Engineer: The target is an antibiotic biosynthesis monooxygenase from Gammaproteobacteria, possibly a single domain: MAIGMIARIKIQEGKNDEFEAVFKKLEAAVAENEDGCNFYSCHRTEDPNVYVVLEQYKDGDAMAAHGKSDHFRTFGREMGAFMDGRPDLEQLTSIS

The starting binder is a nanobody, numbered sequentially along its chain: QVQLQESGGGLVQAGGSLRLSCAASGNIFFPFDYGWYRQAPGKERELVAGINAYEGTDYADSVKGRFTISRDNAKNTVYLQMNSLKPEDTAVYYCAVSTSISGFREEEYEYWGQGTQVTVSS

Predicted starting complex, target first:
């Protein structure tokens, strides 16, 4: 069963360009290095200070590999400087 | 305001097992990263194990294969299963929580428990 994740990220006002630049690096690293990640994509929302990341992993092992990855830790730490509080995370189970 | 309460420490014979728990309480929050740290007398505090919201884990080399970190998000609780305990595991064990991505670095953890003593006799 694939595992979905929705991450809702609030950023500091005016930090959009900085946050997006770091997130694009993370997206590229996920695409290059995580065979078990089906998609990993950050989206703007109607609130300019809020982004939503849509993620899916083949299974729990693939999700754990994402969490352990050097690129997640490195870029996650960099984007943290632009975030306003913690992400809201919701884990989902695929119906397939 | 967040409060952390460790439990499960105690005295155990070498080769034995203990399970530590740490419950986070207080205002509404979601712990992104949990960590277990330990400090033996006269030594620096060191990371034992960390787990993030994606259940990505990291372990000190000295405990790999013997200790397992896990989390229960519904209960805001982190666990440390300690197997095959050795006298050198004797220390005060602290749980720590970050509400942001910490990379399991000690200086990034915002909240710390009071610690629980683990004593492993030979």
């Amino acid at each position: 069963m694939a595992i979905g994740m929705i991450a809702r990220i609030k950023i500091q006002e005016g930090k959009n360009d900085e946050f997006e630049a770091v997130f694009k690096k993370l997206e590229a690293a996920v695409a290059e290095n995580e065979d078990g990640c089906n998609f990993y994509s950050c989206h703007r929302t109607e609130d300019p200070n809020v982004y939503v990341v849509l993620e899916q992993y083949k299974d729990g092992d693939a999700m754990a590999a994402h969490g352990k990855s050097d690129h997640f830790r490195t870029f996650g730490r960099e984007m943290g400087a632009f975030m306003d509080g913690r992400p809201d995370l919701e884990q989902l189970t695929s119906i397939s | 305001q967040v409060q952390l309460q460790e439990s499960g420490g105690g005295l155990v014979q070498a080769g034995g097992s203990l399970r530590l728990s740490c419950a986070a309480s207080g205002n509404i929050f979601f712990p992104f990263d949990y960590g277990w740290y330990r400090q033996a007398p006269g030594k620096e505090r060191e990371l034992v194990a960390g787990i993030n919201a994606y259940e990505g884990t990291d372990y000190a080399d000295s405990v790999k294969g013997r200790f397992t970190i896990s989390r229960d998000n519904a209960k805001n609780t982190v666990y440390l299963q300690m197997n095959s305990l050795k006298p050198e595991d004797t220390a005060v064990y602290y749980c720590a929580v970050s509400t942001s991505i910490s990379g399991f670095r000690e200086e990034e953890y915002e909240y710390w428990g009071q610690g629980t003593q683990v004593t492993v006799s030979s």

Where does it sit?

Analyst: Against the target's helices around G67 and R77, nearby strands, and the loop carrying R86. The binder's CDR1 meets that loop, CDR2 lies by G67, and CDR3 reaches R77. Every structure and binding effect here is a prediction, and none is measured.

Engineer: Is complex formation favoured or disfavoured by G56L+T57Q?

Analyst: Disfavoured, by prediction. These CDR2 residues only graze the target, G56 at A64, G67 and K68, and T57 at K68. The variant has no reliable pose, perhaps because the loop needs glycine's small size or flexibility.

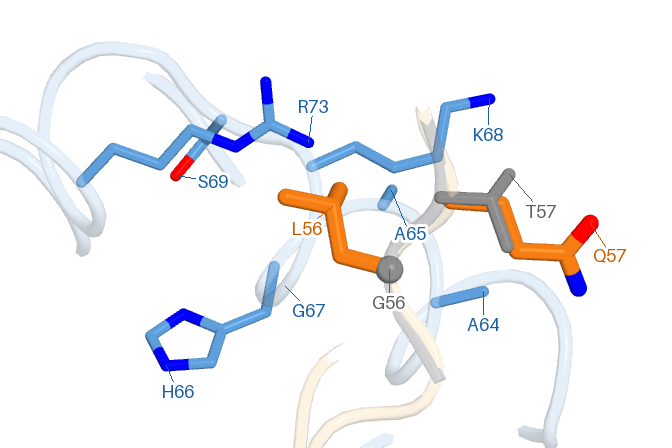
G56L+T57Q overlaid on the earlier pose near target G67 and K68, with old side chains gray, new ones orange and target residues blue. Here and below, any dashes link polar atoms that lie close in one sampled model; some don't hold up in repeat predictions, and the text doesn't count them.

Engineer: Does Y54L+G56N give better affinity than the running best has?

Analyst: No, poorer predicted affinity. Binder Y54, in CDR2, nestles among target M5, E55, Y57, M63, H66, G67 and F72, hydrogen bonding to that E55. Leucine offers neither ring nor hydroxyl, and no convincing complex emerges, though losing G56 could also be responsible.

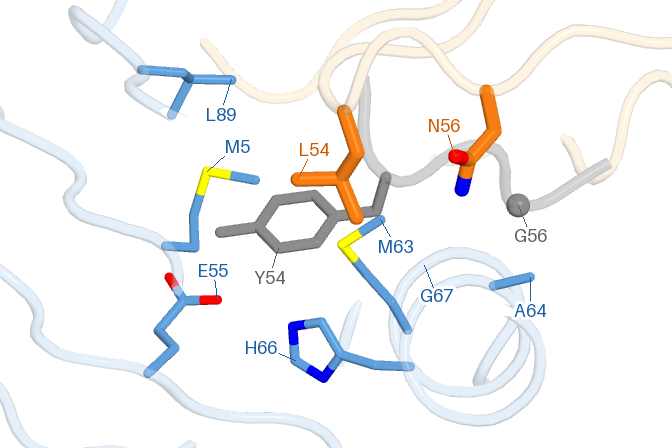
Y54L+G56N near target E55, M63 and G67.

Engineer: Does Y54Q+R105L improve binding, or is it a liability?

Analyst: It's a predicted liability. Leucine removes the like-charge pairing of CDR3's R105 with target R77, yet the pose becomes uncertain. Glutamine can hydrogen bond but probably fills the tyrosine's pocket poorly.

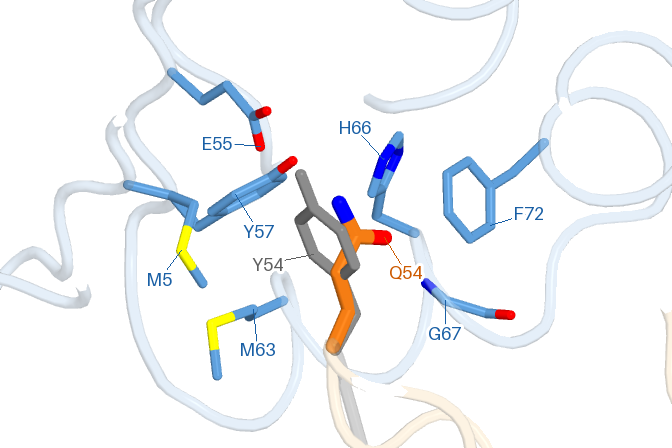
Y54Q overlaid on the earlier pose near target E55, Y57 and F72.

Engineer: Is complex formation favoured by G56W+F104W?

Analyst: It's computed to be disfavoured. CDR3's F104 only brushes target R73, and the enlarged variant finds no dependable placement. Every replacement of G56 so far accompanies a loss, suggesting little room beside the helix, though each has a partner mutation.

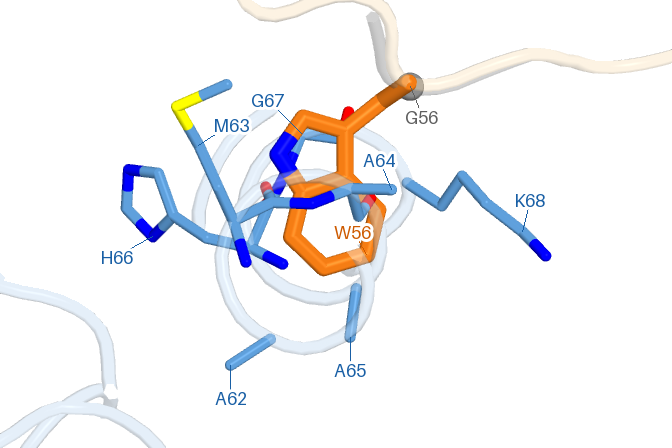
G56W overlaid on the earlier pose near target A64, G67 and K68.

Engineer: Does Y54N+T99S give better affinity?

Analyst: No, the modelled affinity is poorer, with no settled pose. Asparagine is probably too short to span the pocket to target E55, and serine removes a methyl from CDR3's T99, which rests against target R86.

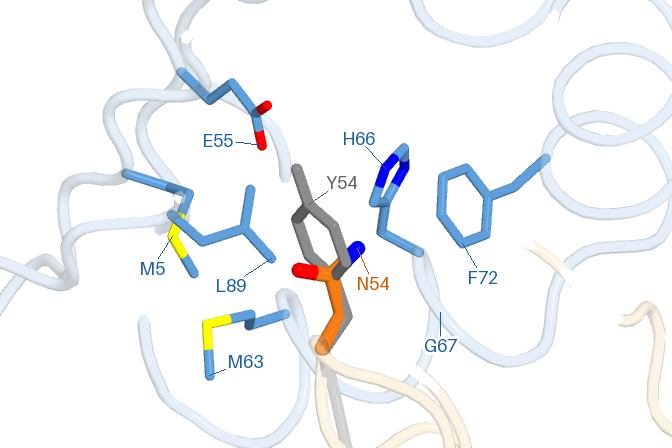
Y54N overlaid on the earlier pose near target M5, E55 and F72.

Engineer: Is F29R+E55G an improvement or a liability?

Analyst: A predicted liability. CDR1's F29 leans on target R86, while the binder's own E55, in CDR2, skims target A64. The variant cannot be placed reliably. Arginine might repel R86, or glycine might loosen CDR2.

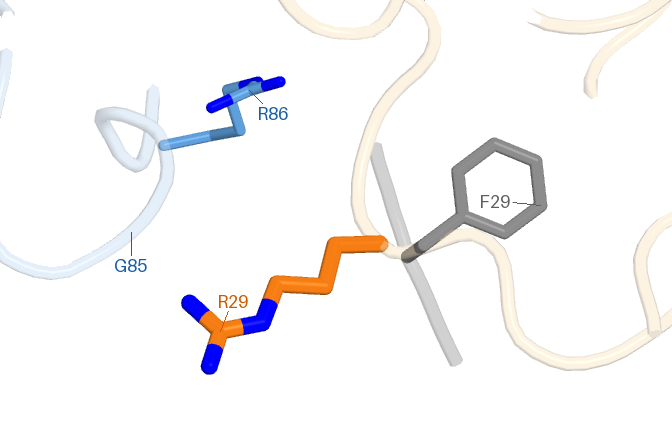
F29R near target G85 and R86.

Engineer: Does I28F+F29N favour complex formation?

Analyst: Formation is predicted to be about unchanged. In CDR1, neither residue at 28 holds a steady contact, and N29 gives up the packing on target R86. The ring at 29 therefore seems dispensable. The starting design remains the running best.

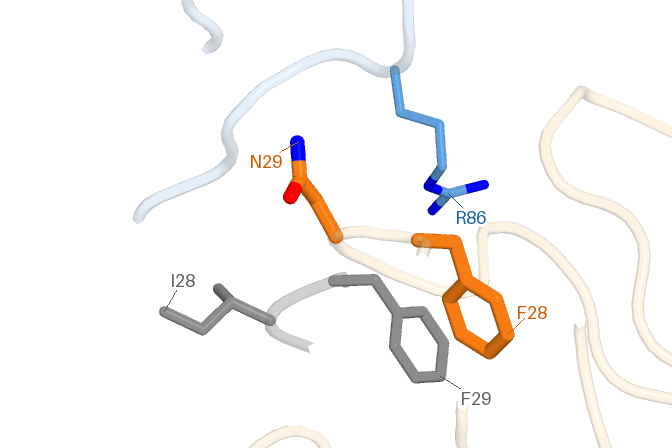
I28F+F29N near target R86.

Engineer: Does F29L+F30P give better affinity?

Analyst: Yes, better predicted affinity, so this becomes the running best. Binder P30 keeps the backbone hydrogen bond to target R86 but sheds F30's packing on R86 and L89. Binder L29 and T99 now only graze R86. These thinner contacts don't explain the gain; proline may stiffen CDR1 in a suitable shape.

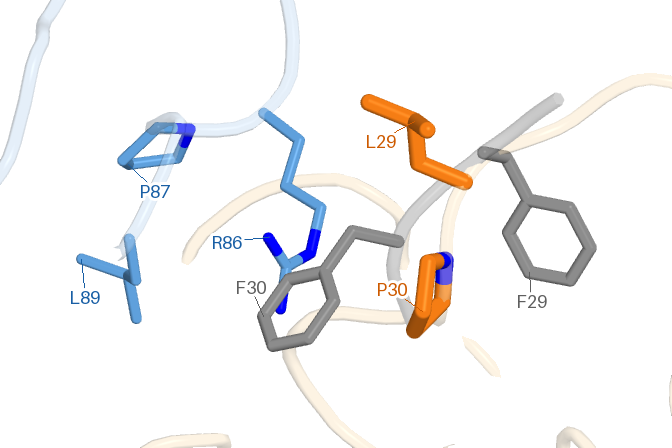
F29L+F30P near target R86, P87 and L89.

Engineer: Does T99D+E108Y improve binding?

Analyst: It's a liability in the prediction. Binder D99 gains packing and a salt bridge with target R86, and binder L29 adds a backbone hydrogen bond there. In CDR3, Y108 packs on target R77 as E108 does, but lacks the negative charge, which may outweigh those gains.

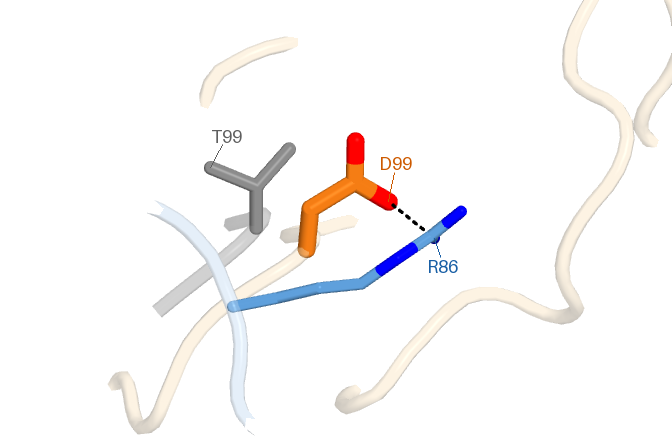
T99D beside target R86.

Engineer: Is complex formation favoured or disfavoured by P31I+F32I?

Analyst: Strongly disfavoured, as modelled. In CDR1, P31 hardly reaches target R86, but F32 lies against F72, R86, P87 and L89. No credible pose remains. Isoleucine may cover that largely hydrophobic patch poorly, and losing proline may reshape the loop.

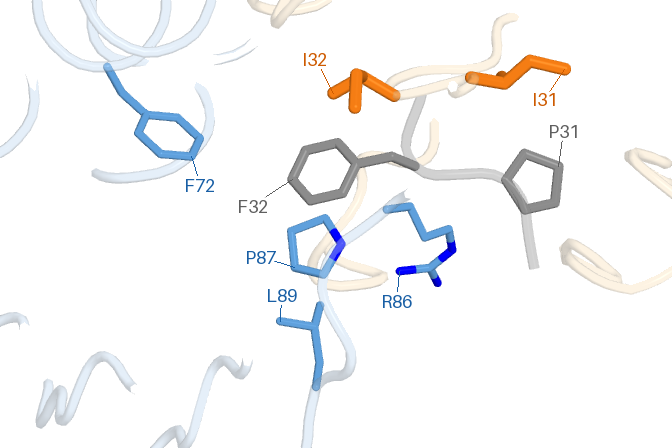
P31I+F32I near target F72, P87 and L89.

Engineer: Does P31V+S102D give better affinity?

Analyst: No, far poorer predicted affinity. Binder V31 gains packing on target R86, D88 and L89, and CDR3's D102 turns a faint contact with R77 into a salt bridge. Binder T99 picks up R86 and I101 picks up P87. However, binder F32 loses P87, I101 loses F72, and E108 loses R77. The new contacts seem to come at the expense of the existing fit.

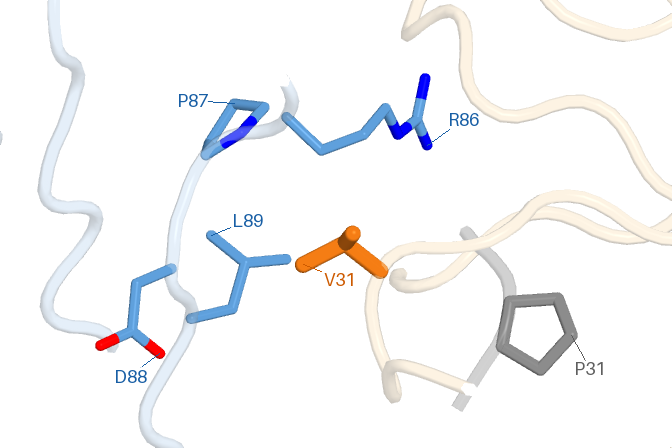
P31V near target R86, D88 and L89, with the old binder overlaid on the new pose.

Engineer: Is N52T+Y54M an improvement or a liability?

Analyst: A large predicted liability, leaving the pose unresolved. CDR2's N52 packs on target G67 and hydrogen bonds to its backbone, which threonine may not reach. Methionine is hydrophobic but cannot reproduce tyrosine's bond to target E55.

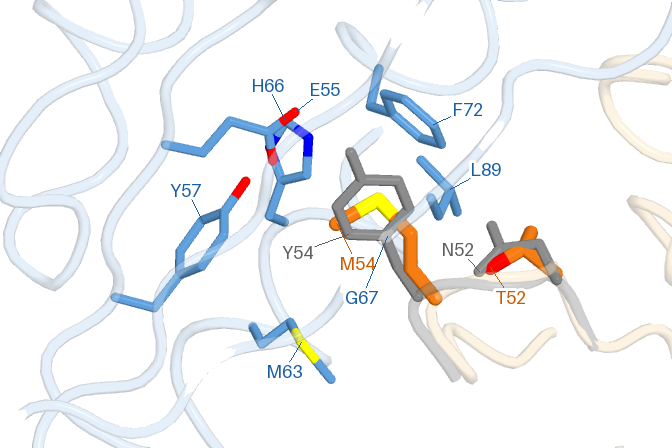
N52T+Y54M overlaid on the earlier pose near target E55, H66 and G67.

Engineer: Does Y54R+F104D favour complex formation?

Analyst: It's predicted to disfavour it strongly. Arginine could in principle pair with target E55, and aspartate with target R73, where F104 now packs. Yet no trustworthy complex appears, so matching charges apparently cannot replace the rings' fit.

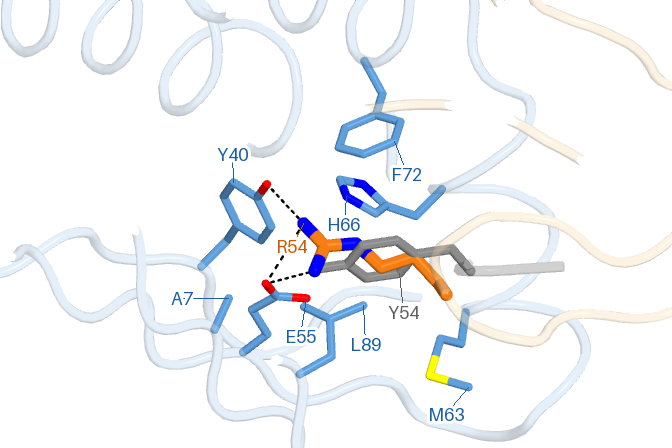
Y54R near target E55, H66 and F72.

Engineer: Does N52D+T99D give better affinity than the running best has?

Analyst: Yes, better computed affinity, and both are carried forward. Binder D99 again forms a salt bridge with target R86. D52 still packs on target G67, without the hydrogen bond. Binder L29 gains packing on D88 and a backbone hydrogen bond to R86, and T57 gains one to K68. Meanwhile, binder F32 leaves target F72, and D58 and F104 lose their salt bridge and packing, respectively, with R73. Added negative charge plausibly suits this basic surface. The contrast with T99D+E108Y casts suspicion on E108Y, although N52D could account for the difference.

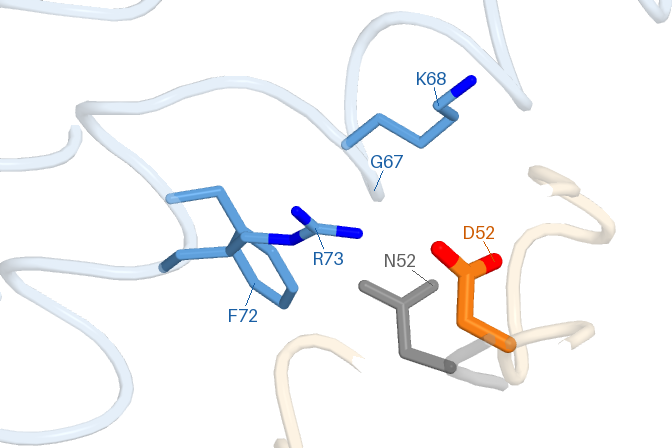
N52D near target G67, K68 and R73.

Engineer: Does E55L+G103A improve binding, or is it a liability?

Analyst: It improves predicted binding and becomes the running best. Binder E55 only skims target M63, A64 and Q91, whereas L55 packs on M63. In CDR3, G103 grazes target R73 and R77, whereas A103 packs on R73. Both add nonpolar contact, so neither gets sole credit.

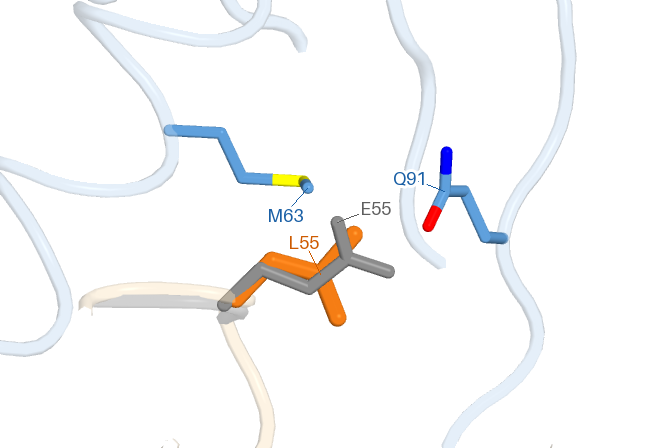
E55L near target M63 and Q91.

Engineer: Is complex formation favoured or disfavoured by Y54S+E108W?

Analyst: Heavily disfavoured in the prediction, with no reliable pose. Serine would leave the tyrosine's pocket mostly empty, and tryptophan cannot keep the salt bridge E108 now makes with target R77.

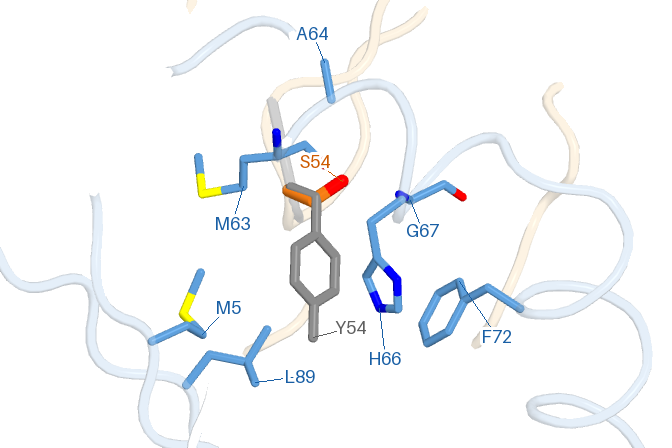
Y54S overlaid on the earlier pose near target M5, H66 and F72.

Engineer: Which design comes out best overall?

Analyst: The one carrying F29L+F30P+N52D+E55L+T99D+G103A, with a confidently modelled interface and far better predicted binding than the start: QVQLQESGGGLVQAGGSLRLSCAASGNILPPFDYGWYRQAPGKERELVAGIDAYLGTDYADSVKGRFTISRDNAKNTVYLQMNSLKPEDTAVYYCAVSDSISAFREEEYEYWGQGTQVTVSS

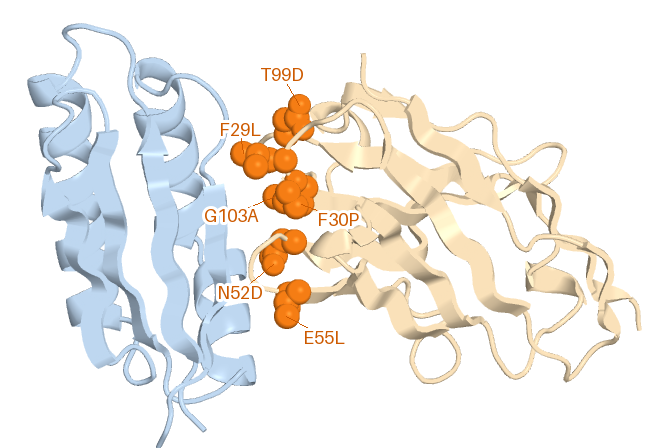
The final complex, with the target pale blue, the binder pale orange and the changed side chains as orange spheres.

Engineer: So what does this target want from a binder?

Analyst: The predictions favour tyrosine at binder 54, filling the pocket and hydrogen bonding to target E55, with leucine at 55 against M63. They favour F32 on target P87 and L89, I101 along F72, R73 and G76, and a small nonpolar residue at 103 against R73.

The target's arginines appear to want acidic partners, D99 for R86 and E108 for R77, plus backbone hydrogen bonds from binder L29 and P30 to R86 and from I101 and S102 to R77. Aspartate also fits at binder 52, beside G67.

The predictions discourage replacing binder Y54, G56, P31 or E108, and adding a salt bridge at the cost of existing packing. Because every step pairs mutations, these preferences for individual positions remain inferences.